# Changing a minibinder against an Activator of Hsp90 ATPase homologue 1/2-like protein

The target is an Activator of Hsp90 ATPase homologue 1/2-like C-terminal domain-containing protein from Acidobacteriota.

Target sequence: MCKTITQKVRFRAAPSAVYDLLVSATDEIGRRFRMGEGSGIVVDLAPATRVVRAWREADYPEGVFSMAAFTLRPTETGAELTLTHRGVPKALIPRTEERWRRDYWEPMKRTLTAAASG

Starting binder: MIRIYLKKGYLYIYIDADETSEAQVAEAFEKVKKIIEENGTPRVRLAIFDRGKRIRLLDYIDDLLADILGDDDDAEILLRISEEGVPPFEFAE

Co-folded model of the target and the binder:
Amino acid sequence: MCKTITQKVRFRAAPSAVYDLLVSATDEIGRRFRMGEGSGIVVDLAPATRVVRAWREADYPEGVFSMAAFTLRPTETGAELTLTHRGVPKALIPRTEERWRRDYWEPMKRTLTAAASG
Amino acid sequence: MIRIYLKKGYLYIYIDADETSEAQVAEAFEKVKKIIEENGTPRVRLAIFDRGKRIRLLDYIDDLLADILGDDDDAEILLRISEEGVPPFEFAE
């Protein structure tokens, strides 16, 4: 990896609501997970605050993981999520950046906005 | 147990997480800082051997590497995690 992927996204929802979309009821530190095209090991969980996943995809070299860290802080109107994703194989960085935005942040915004409106 | 060595522009770091404390990691990473100060930004090959017992150590290690490497887009990290003892990375030619 030659680059840290850093993305900041604002949601009109409390940090706990965003956290609940990122973490399933079965996630536990040290347990394996699957999330979209990603899989790996849950490294840390701090409710409403931080999720850290050792993250890989099917076309990563054998045994290779990246580190995806999701940090949440409150804002006046909701929450700000900061993603830092290090160790992604260089050729896969553009795809990974696009997938976070299109397949995660945009759908999450829709889910959280719809829930607020009823 | 932690092993650190520099070979052919790669910085190799091997950590047996089940046998290693945060204090031992911090001490070893002072050596990593010195290597980087003397040799510049390396291509890092990191292997963690962890059976899920000390996986939170990885978050600490990642924070230390981020502090040392900063936002340098030229930095390279290849992270391997294994539940079994595996051979180390093969050296680059």

None of these binders has been made or tested; all structures and outcomes are computed predictions.

## I77E

Q: Binder Ile77, on strand 4, grazes target Met1 and Gly87. What's the predicted binding verdict on I77E?

A: Unfavorable: weaker binding, with no reliable pose. A charge may be hard to accommodate at this hydrophobic strand position. The starting design remains the current lead.

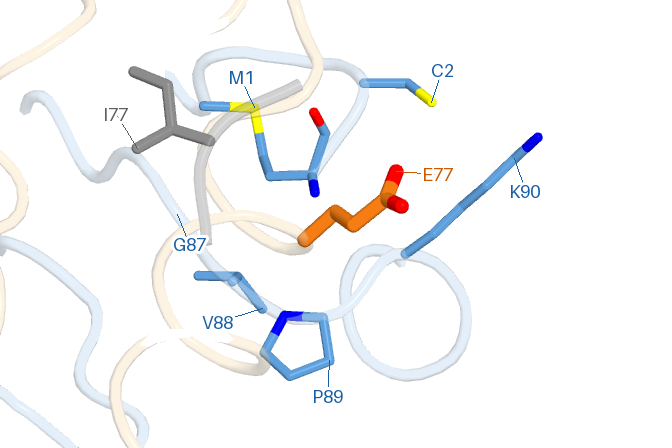
I77E overlaid on the earlier pose near target Met1 and Gly87, with the old side chain gray, the new one orange and target residues blue. Here and below, any dashes link polar atoms that lie close in one sampled model; the text goes by what most predictions agree on, which may be fewer bonds.

## D59E

Q: Binder Asp59, on helix 2, forms a salt bridge with target Arg50, rests against Val52 and lies near the like-charged Asp44. Is D59E a predicted gain, loss or neutral change?

A: Neutral, and not carried forward. The longer glutamate keeps the same charge and partners. Elsewhere, binder Asp63 pairs with target Arg86, while binder Arg56 leaves target Ile29.

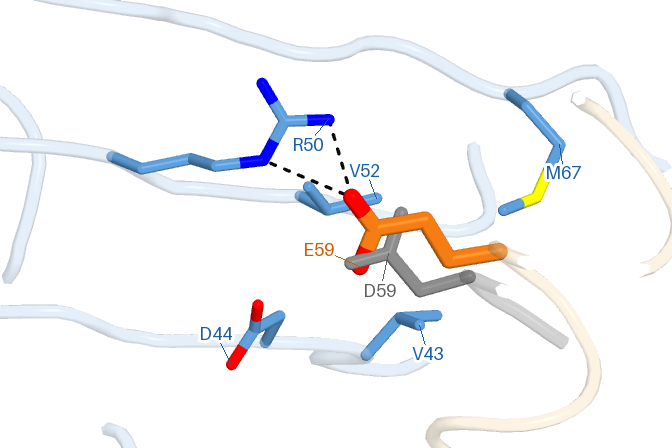
D59E with target Asp44, Arg50 and Val52.

## E76D and L79K

Q: On strand 4, binder Glu76 touches target Met1. Binder Leu79 contacts target Phe65 and Met67, with a backbone hydrogen bond to Phe65. How should E76D with L79K affect binding?

A: Predicted strength decreases, and the pose is uncertain. Lysine plausibly suits those nonpolar partners poorly, but either change could be responsible. Both are dropped.

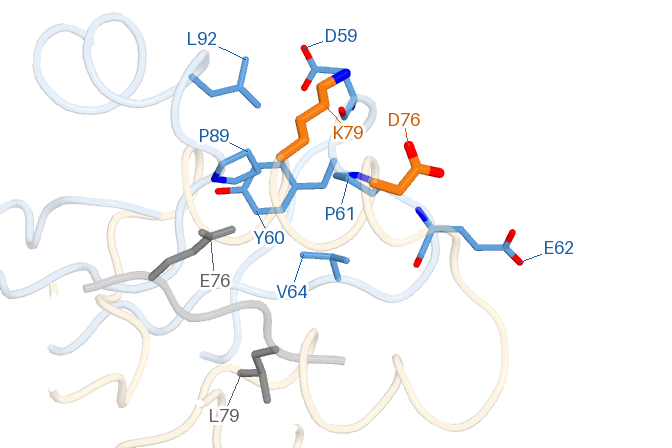
L79K and E76D overlaid on the earlier pose near target Pro61, Glu62 and Val64.

## I77V

Q: Binder Ile77 has only slight contact with target Met1 and Gly87. I77V: keep or toss?

A: Keep; predicted binding improves, making this mutant the current lead. Valine brushes target Met1 and Cys2. Still hydrophobic and well suited to a strand, it may fit better for being smaller.

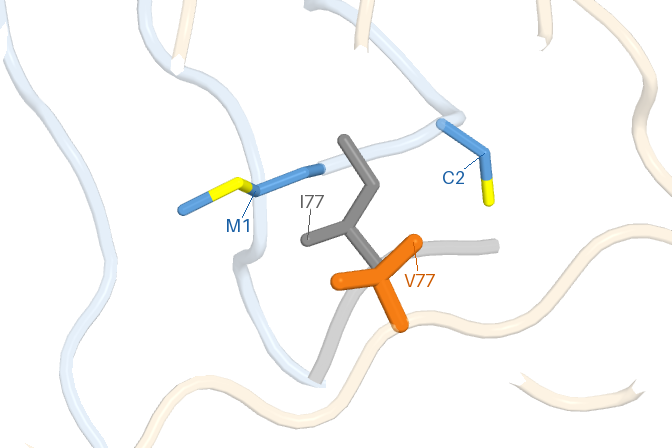
I77V with target Met1 and Cys2.

## E76D

Q: In the current lead, binder Glu76 skims target Cys2. What's the predicted verdict on E76D?

A: Unfavorable: weaker binding, so Glu76 stays. Aspartate sits against target Met1. Binder Asp59 trades target Val52 for Val43, and binder Arg56 loses target Ile29. Aspartate's low preference for strands may contribute.

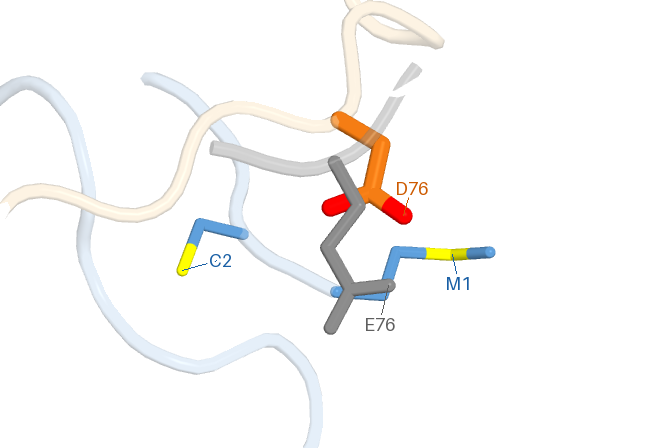
E76D with target Met1 and Cys2.

## D50N and D59E

Q: Binder Asp50, in a loop, has no lasting target contact. Binder Asp59 pairs with target Arg50 beside Val52 and Asp44. Is D50N with D59E a predicted gain, loss or neutral?

A: Gain, and both enter the current lead. Asn50 makes no lasting contact either, Glu59 keeps the same partners, and binder Ala75 gains a backbone hydrogen bond with target Met1. D59E alone was neutral in an earlier background, hinting that D50N or the combination matters.

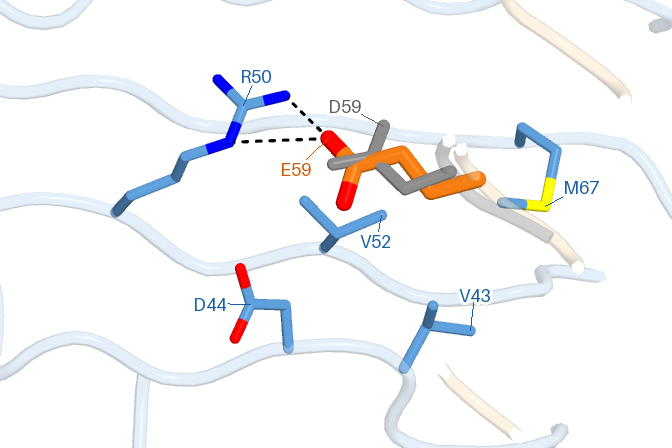
D59E with target Asp44, Arg50 and Val52.

## D72G

Q: Binder Asp72, in a loop, just reaches target Cys2. What is the expected impact of D72G?

A: Predicted binding strength decreases, so Asp72 stays. Glycine has the same faint contact, which leaves the loss unexplained; it may make the loop too flexible.

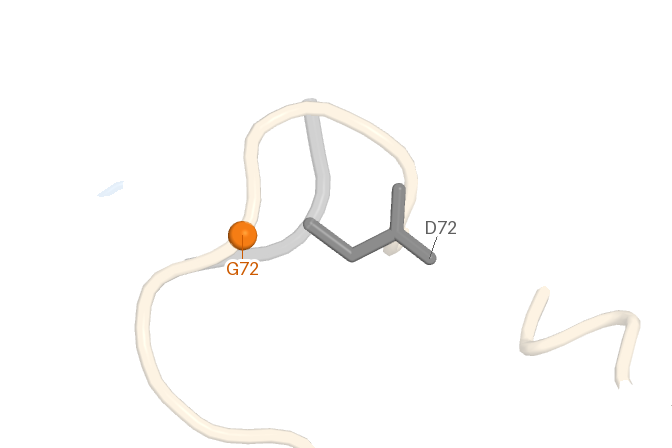
D72G, with no target residue near enough to draw.

## D72P and L79D

Q: Binder Asp72 grazes target Cys2, and the backbone of binder Leu79 bonds to target Phe65. D72P with L79D: keep or toss?

A: Toss; predicted binding worsens sharply, and no dependable pose emerges. Proline could strain the loop, and aspartate could upset the strand pairing beside a nonpolar patch. The two effects cannot be separated.

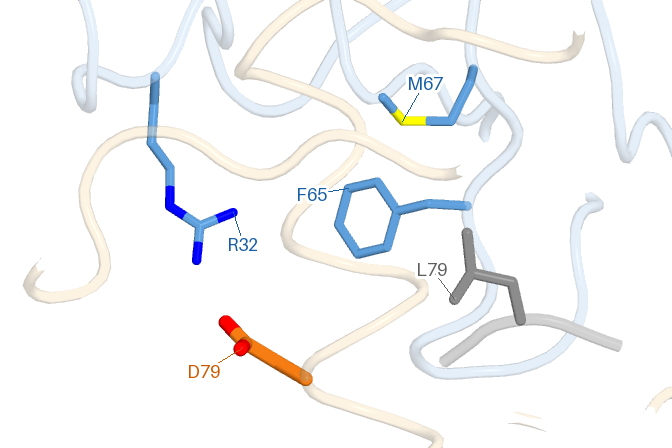
L79D overlaid on the earlier pose near target Arg32, Phe65 and Met67.

## D72N and E76R

Q: Binder Asp72 and Glu76 lightly touch target Cys2 and Met1, respectively. What's the predicted verdict on D72N with E76R?

A: Unfavorable: weaker binding, and neither is kept. Asn72 still grazes target Cys2, and Arg76 brushes Met1 and Cys2. Binder Val77 gains a backbone bond to target Met1 but loses contact with Cys2. The charge reversal at 76 is a suspect, though this pair cannot establish that.

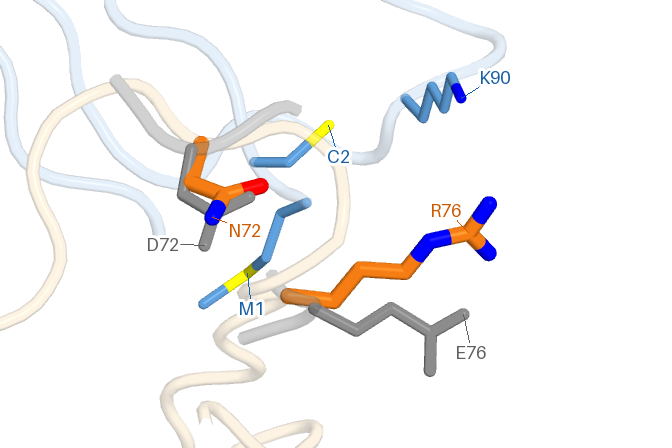
E76R and D72N with target Met1, Cys2 and Lys90.

## E76L and L78R

Q: On strand 4, binder Glu76 skims target Met1, and binder Leu78 lies against target Val64. Is E76L with L78R a predicted gain, loss or neutral?

A: A large loss, with no trustworthy pose, so both are dropped. Arginine may spoil the hydrophobic contact with target Val64, but losing Glu76 could also matter.

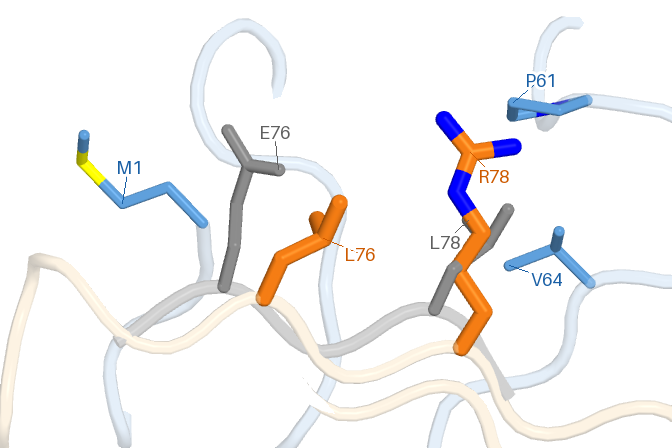
E76L and L78R with target Met1, Pro61 and Val64.

## A66Q

Q: Binder Ala66, on helix 2, sits against target Arg86. What is the expected impact of A66Q?

A: Predicted binding strength decreases, so Ala66 stays. Glutamine still contacts target Arg86, but its bulk may crowd a spot that suits a methyl group.

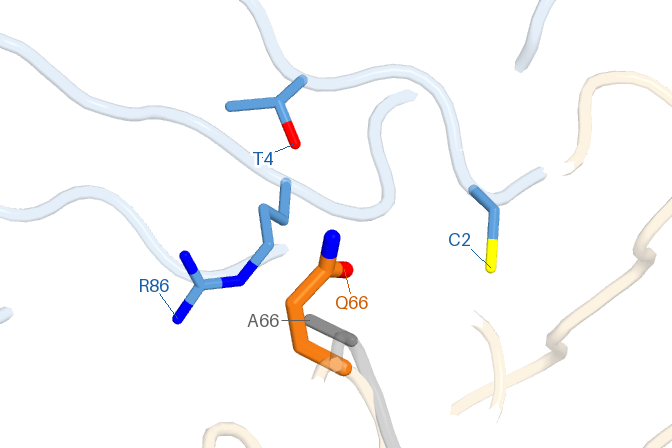
A66Q with target Cys2, Thr4 and Arg86.

## L79I

Q: Binder Leu79 shares a backbone hydrogen bond with target Phe65. L79I: keep or toss?

A: Toss; predicted binding worsens. The bond survives and binder Glu59 gains contact with target Asp44, but binder Asp63 loses its salt bridge to target Arg86, and binder Val77 leaves target Cys2. Branching closer to the backbone may nudge the binder out of place.

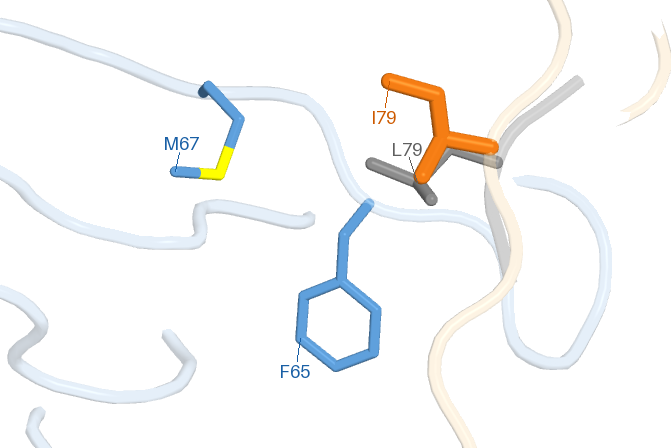
L79I with target Phe65 and Met67.

## D72N

Q: Binder Asp72 has marginal contact with target Cys2. What's the predicted verdict on D72N alone?

A: Indifferent: no real change, and the current lead stands. Asparagine keeps that contact, so the charge seems dispensable. This points to E76R as the likelier cause of the earlier pair's loss.

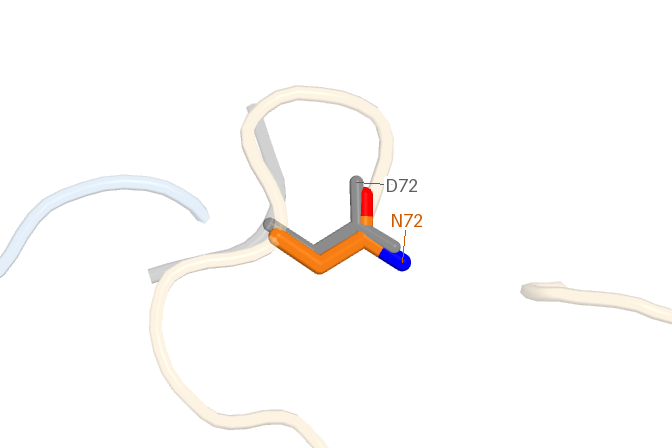
D72N, with no target residue close enough to show.

## D73E

Q: Binder Asp73, in a loop, brushes target Met1. Is D73E a predicted gain, loss or neutral?

A: Neutral, and not adopted. Glutamate has no persistent target contact, and binder Ala75 loses its backbone bond to target Met1. Those contacts at the target's tip apparently contribute little.

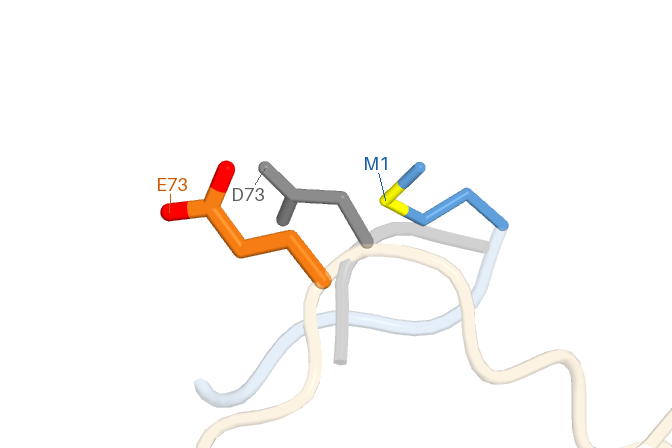
D73E with target Met1.

## I55Q

Q: Binder Ile55, on helix 2, nestles against target Ile29, Gly30, Ile41 and Val43. What is the expected impact of I55Q?

A: Predicted binding strength increases, and this mutant becomes the current lead. Glutamine keeps all those partners except Ile41, which binder Glu83 now touches. Binder Lys53 gains a hydrogen bond to the backbone of target Gly30. Binder Leu58 loses target Val43, and binder Ala75 loses its bond to target Met1. A slimmer, polar side chain may let the binder settle closer to this target loop.

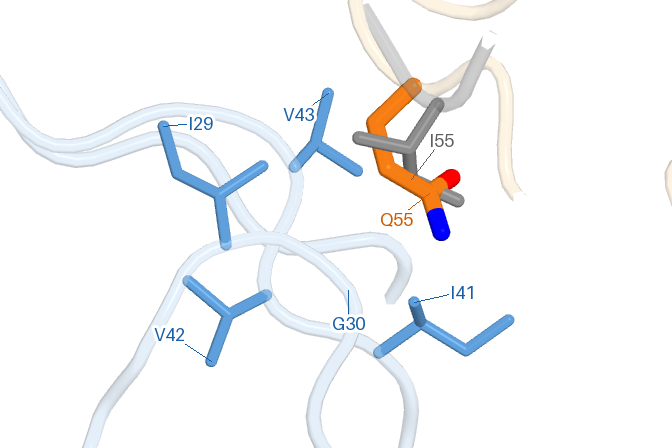
I55Q with target Ile29, Gly30, Ile41 and Val43.

## D62M

Q: Binder Asp62, on helix 2, forms a salt bridge with target Arg86 and touches Met67. D62M: keep or toss?

A: Toss; predicted binding worsens greatly. Methionine finds no stable partner, and the pose shifts. Binder Lys53 loses its bond to target Gly30, while binder Ala75 and Val77 lose target Cys2. The salt bridge probably anchors the whole arrangement.

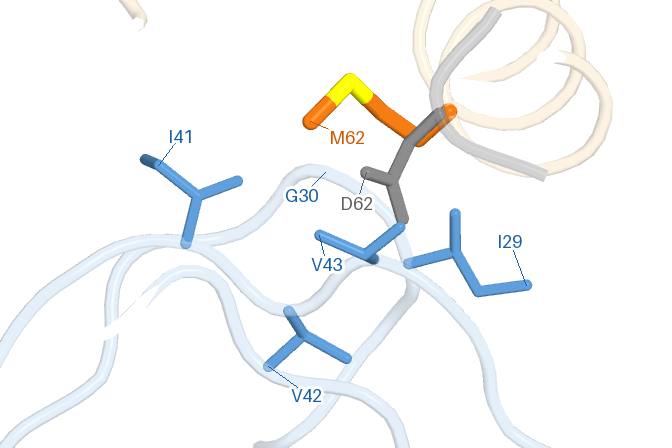
D62M, with the old binder overlaid on the new pose, near target Ile29, Gly30, Ile41 and Val43.

## K53F

Q: Binder Lys53, in a loop, hydrogen-bonds to the backbone of target Gly30. What's the predicted verdict on K53F?

A: Strongly unfavorable: much weaker binding, so Lys53 stays. Phenylalanine makes no lasting target contact. Its ring cannot donate that hydrogen bond, which likely explains the loss.

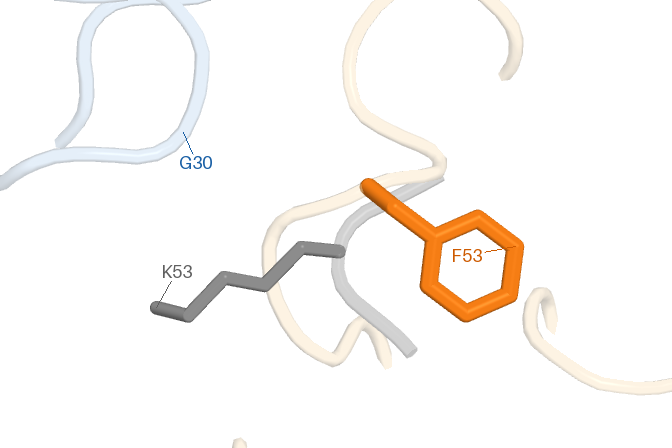
K53F with target Gly30.

## The final design and what the target wants

The best design carries D50N, I55Q, D59E and I77V. It is predicted to bind far better than the start, with a confidently modelled interface.

Final binder: MIRIYLKKGYLYIYIDADETSEAQVAEAFEKVKKIIEENGTPRVRLAIFNRGKRQRLLEYIDDLLADILGDDDDAEVLLRISEEGVPPFEFAE

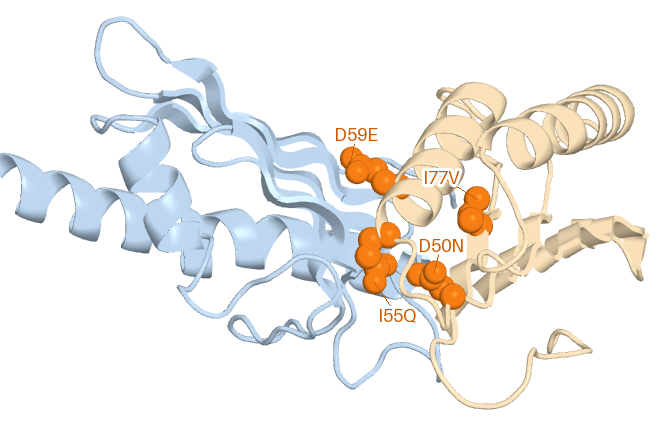
The final complex, with the target pale blue, the binder pale orange and the changed side chains as orange spheres.

The predictions favor a binder strand whose Leu79 and Ile81 form backbone bonds with target Phe65 and Gly63. Its side chains are largely hydrophobic: binder Val77 meets target Cys2, Leu78 meets Val64, Leu79 meets Met67, and Ile81 meets Phe65. Glutamate is preferred at binder position 76.

They also favor acids facing the target's arginines: binder Asp62 and Asp63 at Arg86, Asp or Glu59 at Arg50, and Glu83 at Arg32. Binder Arg56 answers target Asp44. Near target Gly30, the binder does best with the hydrogen-bond donor Lys53 and the polar Gln55, and beside target Arg86 with the small Ala66.

Above all, the predictions argue against swapping binder Asp62 or Lys53 for hydrophobic residues. They also disfavor glycine at 72, isoleucine at 79 and new charges at 77 to 79, although charges at 78 and 79 appear only alongside other changes.